Designing a minibinder for D,D-heptose 1,7-bisphosphate phosphatase

The target is D,D-heptose 1,7-bisphosphate phosphatase from Hypericibacter.

Target sequence: MGHPLHANGCWFERRLSVASARESSALFLDRDGVVIEDEGYLADPKKVRLIPGAREALVVARAKGWHVALVTNQSGIGRGMYGWNEFAAVQAAMMAALGDAAATIELVAACPHYPSHPWRKPEPGMILAALQALGADPAKSWMVGDKAADLKAGRAAKLAGGFIVGTGEGRNERAGAMACGGNGFALRSIDSIAALGPWLKGAGAS

Starting binder: MDYSKLSNKEIQRLFERFEKLIEEKGEEGEKEVEARFEDFDKKKGLPPEFLRALTISKGKLRELRRALAAQ

Folding the sequences together gives this model.
Amino acid sequence: MGHPLHANGCWFERRLSVASARESSALFLDRDGVVIEDEGYLADPKKVRLIPGAREALVVARAKGWHVALVTNQSGIGRGMYGWNEFAAVQAAMMAALGDAAATIELVAACPHYPSHPWRKPEPGMILAALQALGADPAKSWMVGDKAADLKAGRAAKLAGGFIVGTGEGRNERAGAMACGGNGFALRSIDSIAALGPWLKGAGAS
Amino acid sequence: MDYSKLSNKEIQRLFERFEKLIEEKGEEGEKEVEARFEDFDKKKGLPPEFLRALTISKGKLRELRRALAAQ
Repeated sequence: MGHPLHANGCWFERRLSVASARESSALFLDRDGVVIEDEGYLADPKKVRLIPGAREALVVARAKGWHVALVTNQSGIGRGMYGWNEFAAVQAAMMAALGDAAATIELVAACPHYPSHPWRKPEPGMILAALQALGADPAKSWMVGDKAADLKAGRAAKLAGGFIVGTGEGRNERAGAMACGGNGFALRSIDSIAALGPWLKGAGAS
Repeated sequence: MDYSKLSNKEIQRLFERFEKLIEEKGEEGEKEVEARFEDFDKKKGLPPEFLRALTISKGKLRELRRALAAQ
């Protein structure tokens, strides 16, 4: 059995167990710089480190009944720096570090293509495919990323809004990301994924 | 700059900049990038990920030139 590759060469994996989210809302998360530290060309599972608060944010999202999906550009694969076997090993290490919270992540989409592809952020293809597979309402869903391309992908998918984090590339990318706001796309700047739990519990999520 | 000290993320950014340079400047960018690759060939102690990225990028540049020469 091979990796869960879509016909277009992207990774597209439903991590099904039983009944998942009870809401139509979805949280789309970048991986590098949002859930795990951004190492560049990350191919070594021993270098996986969770961003503080990632586990807790996923626990709250599950308790609130939200769908959660990872949507990640993996251009290192398209460039030939590493392959899907290395990606899978890194994913397994991340899921192990997340422990029981890993079950919150219902879907993983990863685009290996470079420099462009309809699924490569800032294009919305991964988000759109995930919305359809999850049955999620884009108008109730949010993107969380560390780059302007993440927010642009969320806006292009007509999501309700996006968060730019301060981890990963976020400090360097904040000005460009904040320019994505307006016309029905809410934009928030947060220090890290750790701020999502409180947000999900409060009025912002409703 | 001491390229032997670059992190993997810095290596990624560096080679992405080379690709943009080629895309934006065409032949002038290709010549500039090739000169940089020749300088890197003279250096010792480059990180393994740097050497891998360099090898891949040199191959892509060579393929680009072959394709253009065939037109």

All structures and effects on binding described here come from computation, not experiment.

What happens when the starting binder takes S4T, R17K and R66E?

Prediction: Binding stays about the same. The changes fall in a binder loop, helix 1 and helix 3, respectively. Neither version can be placed reliably on the target, so there are no contacts to compare. The starting binder remains the working design.

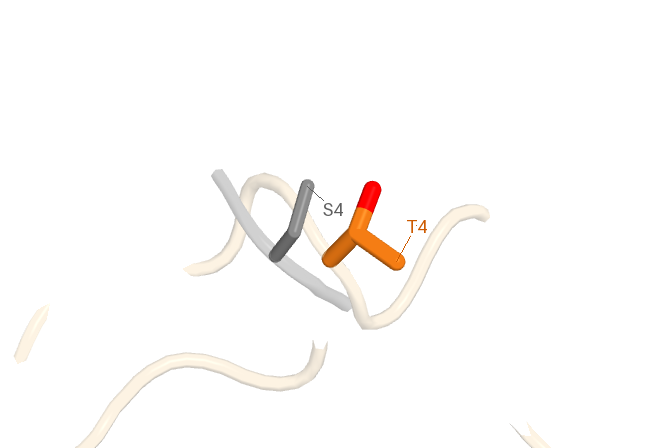
S4T, with the old side chain gray and the new one orange; target residues, blue in close-ups, are too distant to appear here. Throughout, dashed lines are the polar contacts of just the one model drawn; only those that persist from model to model count as bonds in the text.

What about E19D in helix 1, with R52I and I56A in helix 3?

Prediction: Together they are expected to boost binding greatly. The previously unplaced binder now has a defined position. Its D19 forms salt bridges with target R79 and R120 and rests against Y114 and P115. Binder I52 meets the target's hydrophobic M81, while binder A56 lies against target R79 and makes a backbone hydrogen bond to Y114. Smaller side chains may let the helices approach more closely, though no single change can be credited. All three enter the working design.

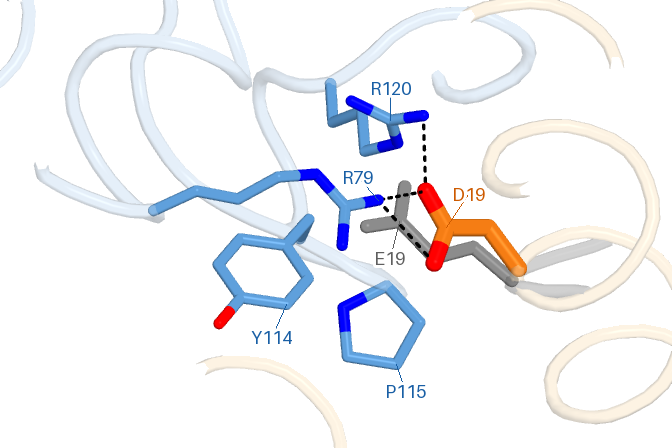
E19D in an overlay with target R79, Y114, P115 and R120.

How does the binder fare with R13K and E23L in helix 1, plus I52Y in helix 3?

Prediction: This set is predicted to diminish binding sharply and is dropped. Binder K13 keeps the salt bridge to target E169, and binder L23 trades a like-charge encounter with target E123 for contact with P115 and S116. However, binder Y52 only grazes target M81, where isoleucine fitted. Binder D19 also loses target Y114 and R120, and binder N8 loses target G40. The bulky tyrosine may shift the interface, but it is not tested alone.

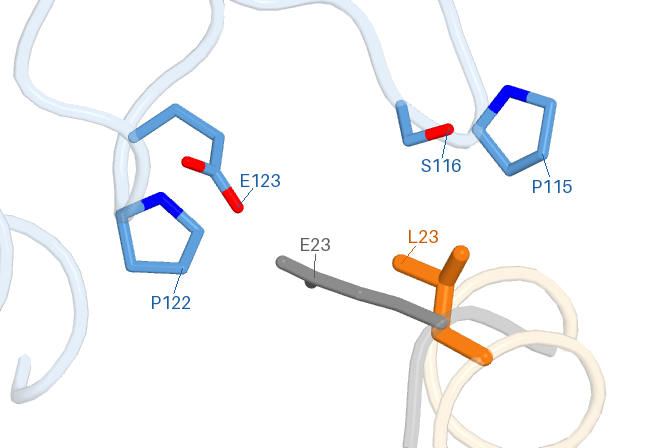
E23L beside target P115, S116, P122 and E123.

What does D19N do by itself?

Prediction: It greatly diminishes modelled binding, so D19 stays. Asparagine is about the size of aspartate but lacks the charge that pairs with target R79 and R120, and the binder no longer has a reliable placement. That negative charge on helix 1 appears to anchor the interface.

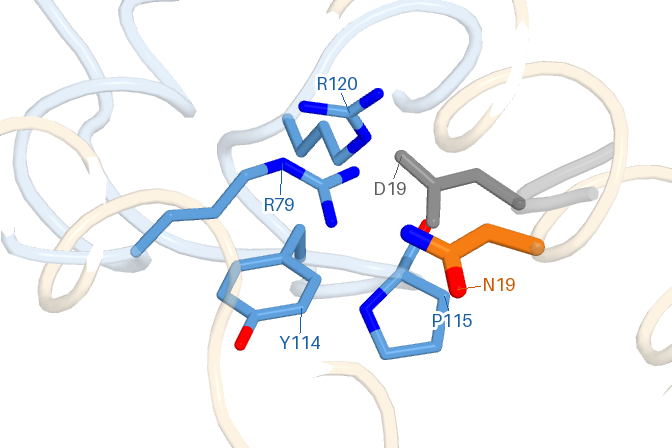
D19N in an overlay with target R79, Y114, P115 and R120.

What follows from combining E23D, I52R and A56I?

Prediction: Binding is predicted to diminish steeply, and the working design stands. No dependable complex emerges. Binder D23 keeps the negative charge that sat near target E123, while the helix 3 changes restore the starting residues where the binder met target M81 and R79. This suggests that binder D19 needs help from I52, A56 or both, although E23D clouds the comparison.

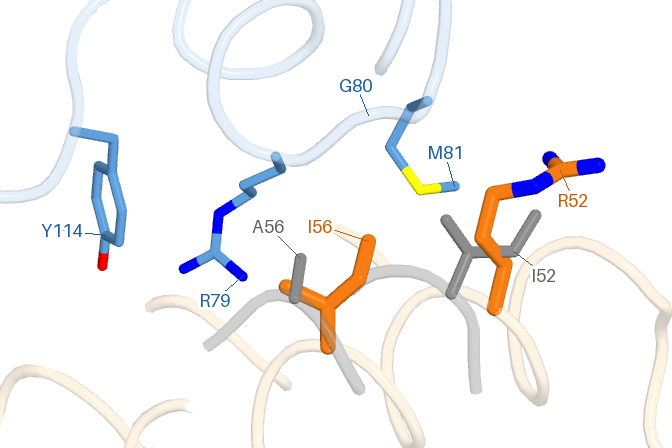
A56I and I52R with target R79, G80, M81 and Y114.

How does K9R, in helix 1, affect the design?

Prediction: This change is predicted to boost binding. Binder K9 simply leaned on target D38. Arginine lies against target D38 and E39, forms salt bridges with D38 and E169, and hydrogen-bonds to the backbone of G168. Since the charge is unchanged, the gain probably comes from its broad guanidinium group, which can span these acidic loops. R9 joins the working design.

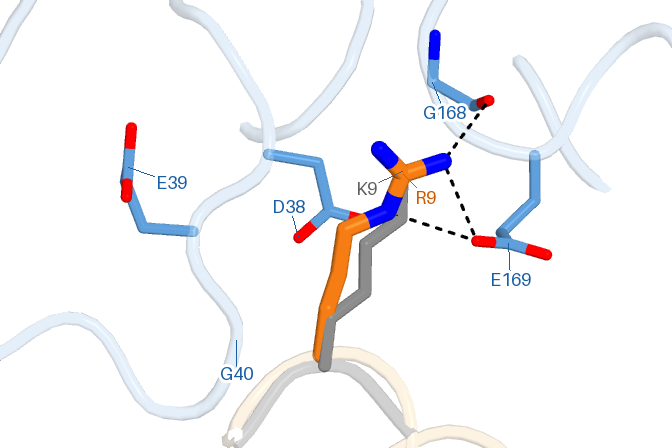
K9R among target D38, E39, G40, G168 and E169.

What if helix 1 takes E16L and E23K while helix 3 takes L64F?

Prediction: The combination strongly diminishes computed binding and is set aside. The binder's position becomes uncertain. Its L16 cannot keep the salt bridge to target K147, and its F64 adds bulk where leucine only brushed target P115. Binder K23 might be expected to suit target E123, but any such benefit is hidden here.

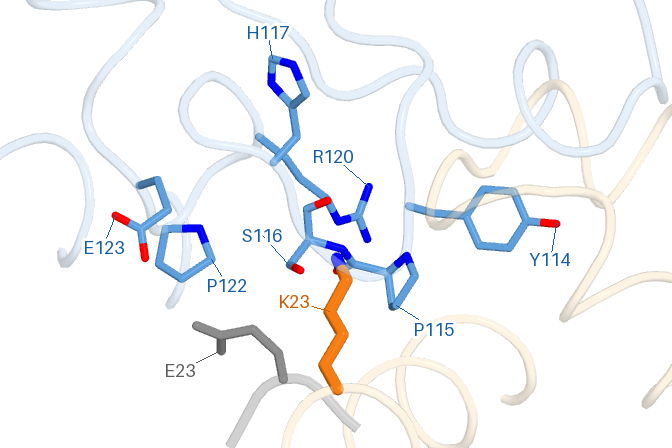
E23K in an overlay with nearby target residues, including P115, R120, P122 and E123.

What is the effect of A53V in helix 3?

Prediction: Valine is expected to diminish binding severely, so alanine is retained. Binder A53 lightly touches target Y41, R79 and M81, whereas the variant finds no convincing fit. Those light contacts may mark a tight space with no room for a larger side chain.

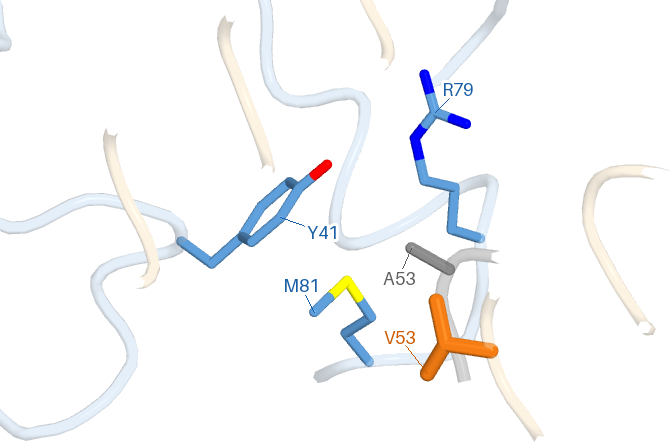
A53V in an overlay with target Y41, R79 and M81.

And E16D, in helix 1?

Prediction: Modelled binding diminishes greatly, and E16 stays. Both acids form a salt bridge with target K147, but other contacts shift. Binder R9 gains a backbone hydrogen bond with target E39, and binder D19 gains a hydrogen bond to target Y114. Meanwhile, D19 loses its salt bridge to target R120, and both it and binder I22 lose contact with target P115. The shorter acid may reach its partner only by pulling helix 1 out of place.

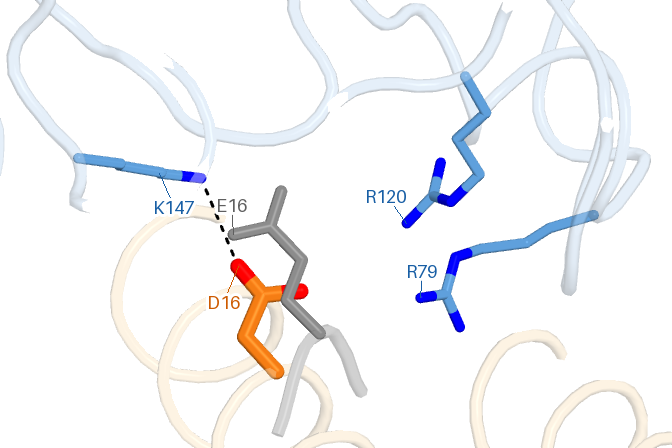
E16D with target R79, R120 and K147.

What comes of Q12E in helix 1, alongside E49D and A69D in helix 3?

Prediction: These changes are predicted to diminish binding heavily, and none is kept. In the working design, Q12 lies against target G40 and Y41 and hydrogen-bonds to the Y41 backbone. Binder E49 rests on target M81, while binder A69 has no lasting contact. The variant cannot be placed with confidence, perhaps because of the new charge at 12 or the shorter reach at 49.

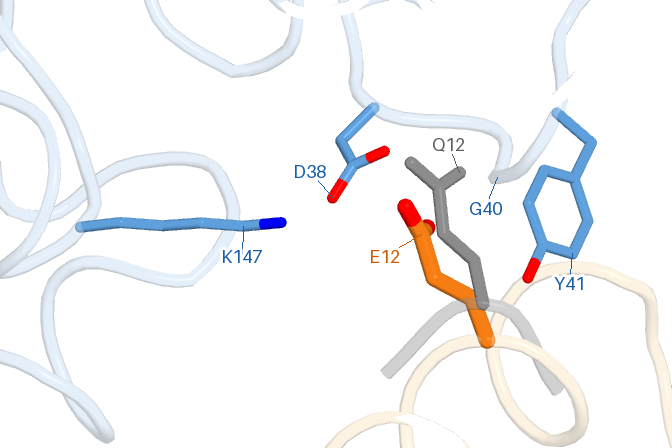
Q12E near target D38, G40, Y41 and K147.

How do Q12I, F15L and E24V, all in helix 1, play out?

Prediction: They diminish expected binding by a wide margin, leaving the working design unchanged. The bound arrangement is now unclear. Binder I12 lacks the amide that suited the backbone of target Y41, and binder V24 cannot keep the salt bridge to target K152. F15L removes a ring that skimmed target Y41 and R79. Any of these could contribute.

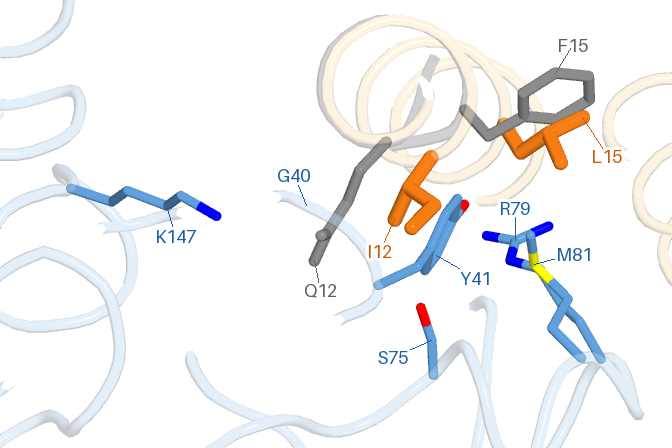
Q12I and F15L in an overlay with target residues including G40, Y41, R79 and M81.

What does Q12M do alone?

Prediction: Methionine is predicted to diminish binding drastically, so Q12 remains. The fit against target G40 and Y41 gives way to an uncertain placement. Methionine is flexible and similar in size to glutamine but lacks its amide, which suggests that this site needs a neutral hydrogen-bonding group. The designs carrying glutamate or isoleucine here agree with that reading.

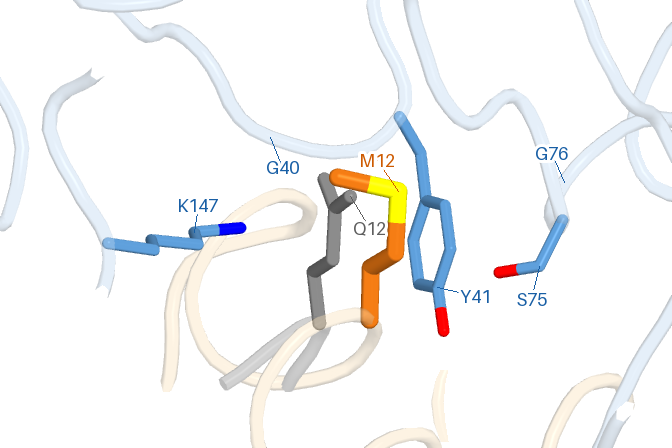
Q12M in an overlay with target G40, Y41, S75, G76 and K147.

Where does F15I lead when joined by E49K and A56M?

Prediction: Computed binding is greatly diminished, and the set is discarded. No clear docking position remains. F15I replaces the binder's ring near target Y41 and R79, and E49K reverses a charge beside target M81. A56M puts a long side chain where alanine sat against target R79 and Y114. Crowding there is plausible, as with isoleucine earlier, but unproven.

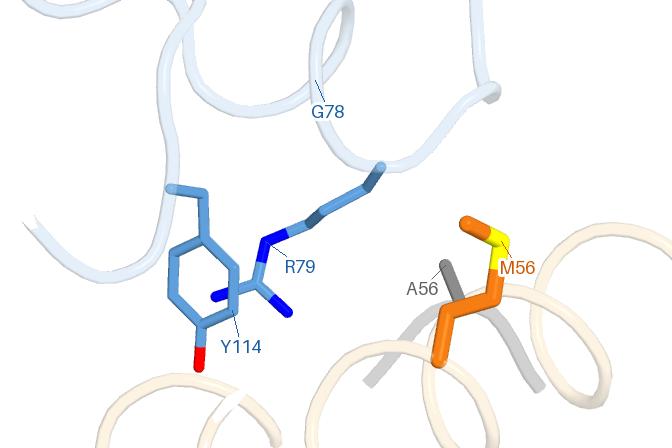
A56M beside target G78, R79 and Y114.

What happens with I11T, D19G and E24D in helix 1?

Prediction: The trio is expected to diminish binding sharply and is not adopted. The binder lacks a settled position. Its G19 has no side chain to pair with target R79 and R120, a likely cause given D19N. E24D also shortens the acid that reached target K152, and I11T puts a polar group where isoleucine grazed target Y41.

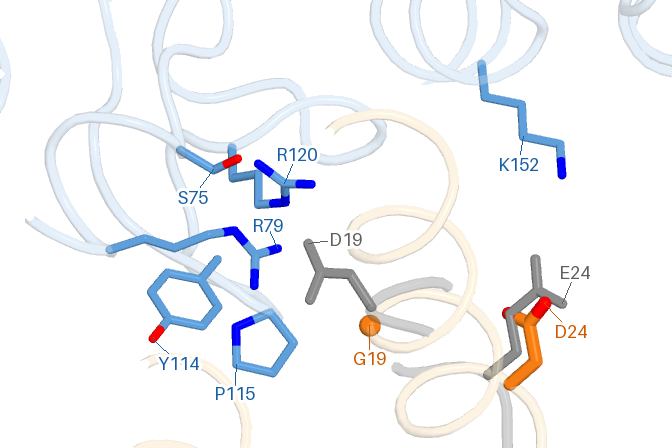
D19G and E24D in an overlay with target residues including R79, Y114, R120 and K152.

How do I52L, A53M and K60R in helix 3 compare with the working design?

Prediction: They greatly diminish modelled binding and are left out. The variant has no trustworthy placement. I52L reshapes the side chain that met target M81, and K60R enlarges the one lying along target Y114 and P115. Binder M53 may overfill the space where valine also fared poorly, though these effects cannot be separated.

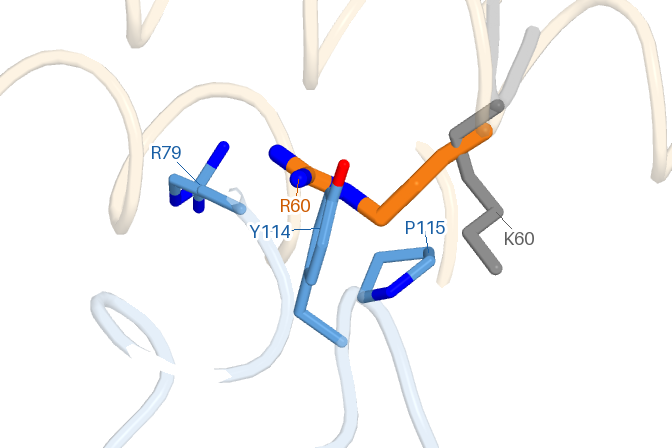
K60R in an overlay with target R79, Y114 and P115.

The best design overall carries K9R, E19D, R52I and I56A. It has a confidently modelled interface and is predicted to bind far better than the starting binder.

Final binder: MDYSKLSNREIQRLFERFDKLIEEKGEEGEKEVEARFEDFDKKKGLPPEFLIALTASKGKLRELRRALAAQ

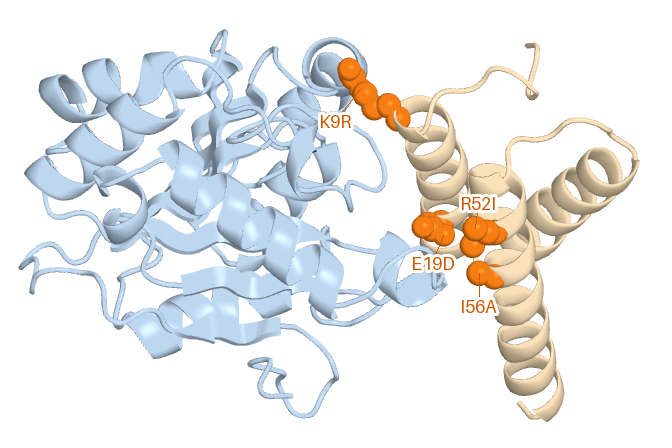
The whole final complex, with the target pale blue, the binder pale orange and side chains that differ from the start as orange spheres.

What does this target want from a binder? Along helix 1, the predictions favor precisely fitted polar side chains: arginine at 9 for target D38 and E169, glutamine at 12 for the backbone of target Y41, glutamate at 16 for target K147, and aspartate at 19 for target R79 and R120. Each preference is supported by a change made alone. Binder R13 and E24 add salt bridges to target E169 and K152, though neither is tested separately.

Along helix 3, the predictions favor a close fit, with isoleucine at 52 against target M81 and small alanines at 53 and 56. Only position 53 is tested alone. Binder E49, S57 and K60 complete this face, meeting target M81, R79 and the Y114–P115 loop, respectively.

The predictions argue against removing the binder's charge at 19, replacing its amide at 12, shortening its acid at 16, or adding bulk at 53 and probably at 52 and 56. Even a chemically conservative change can greatly diminish predicted binding at this site.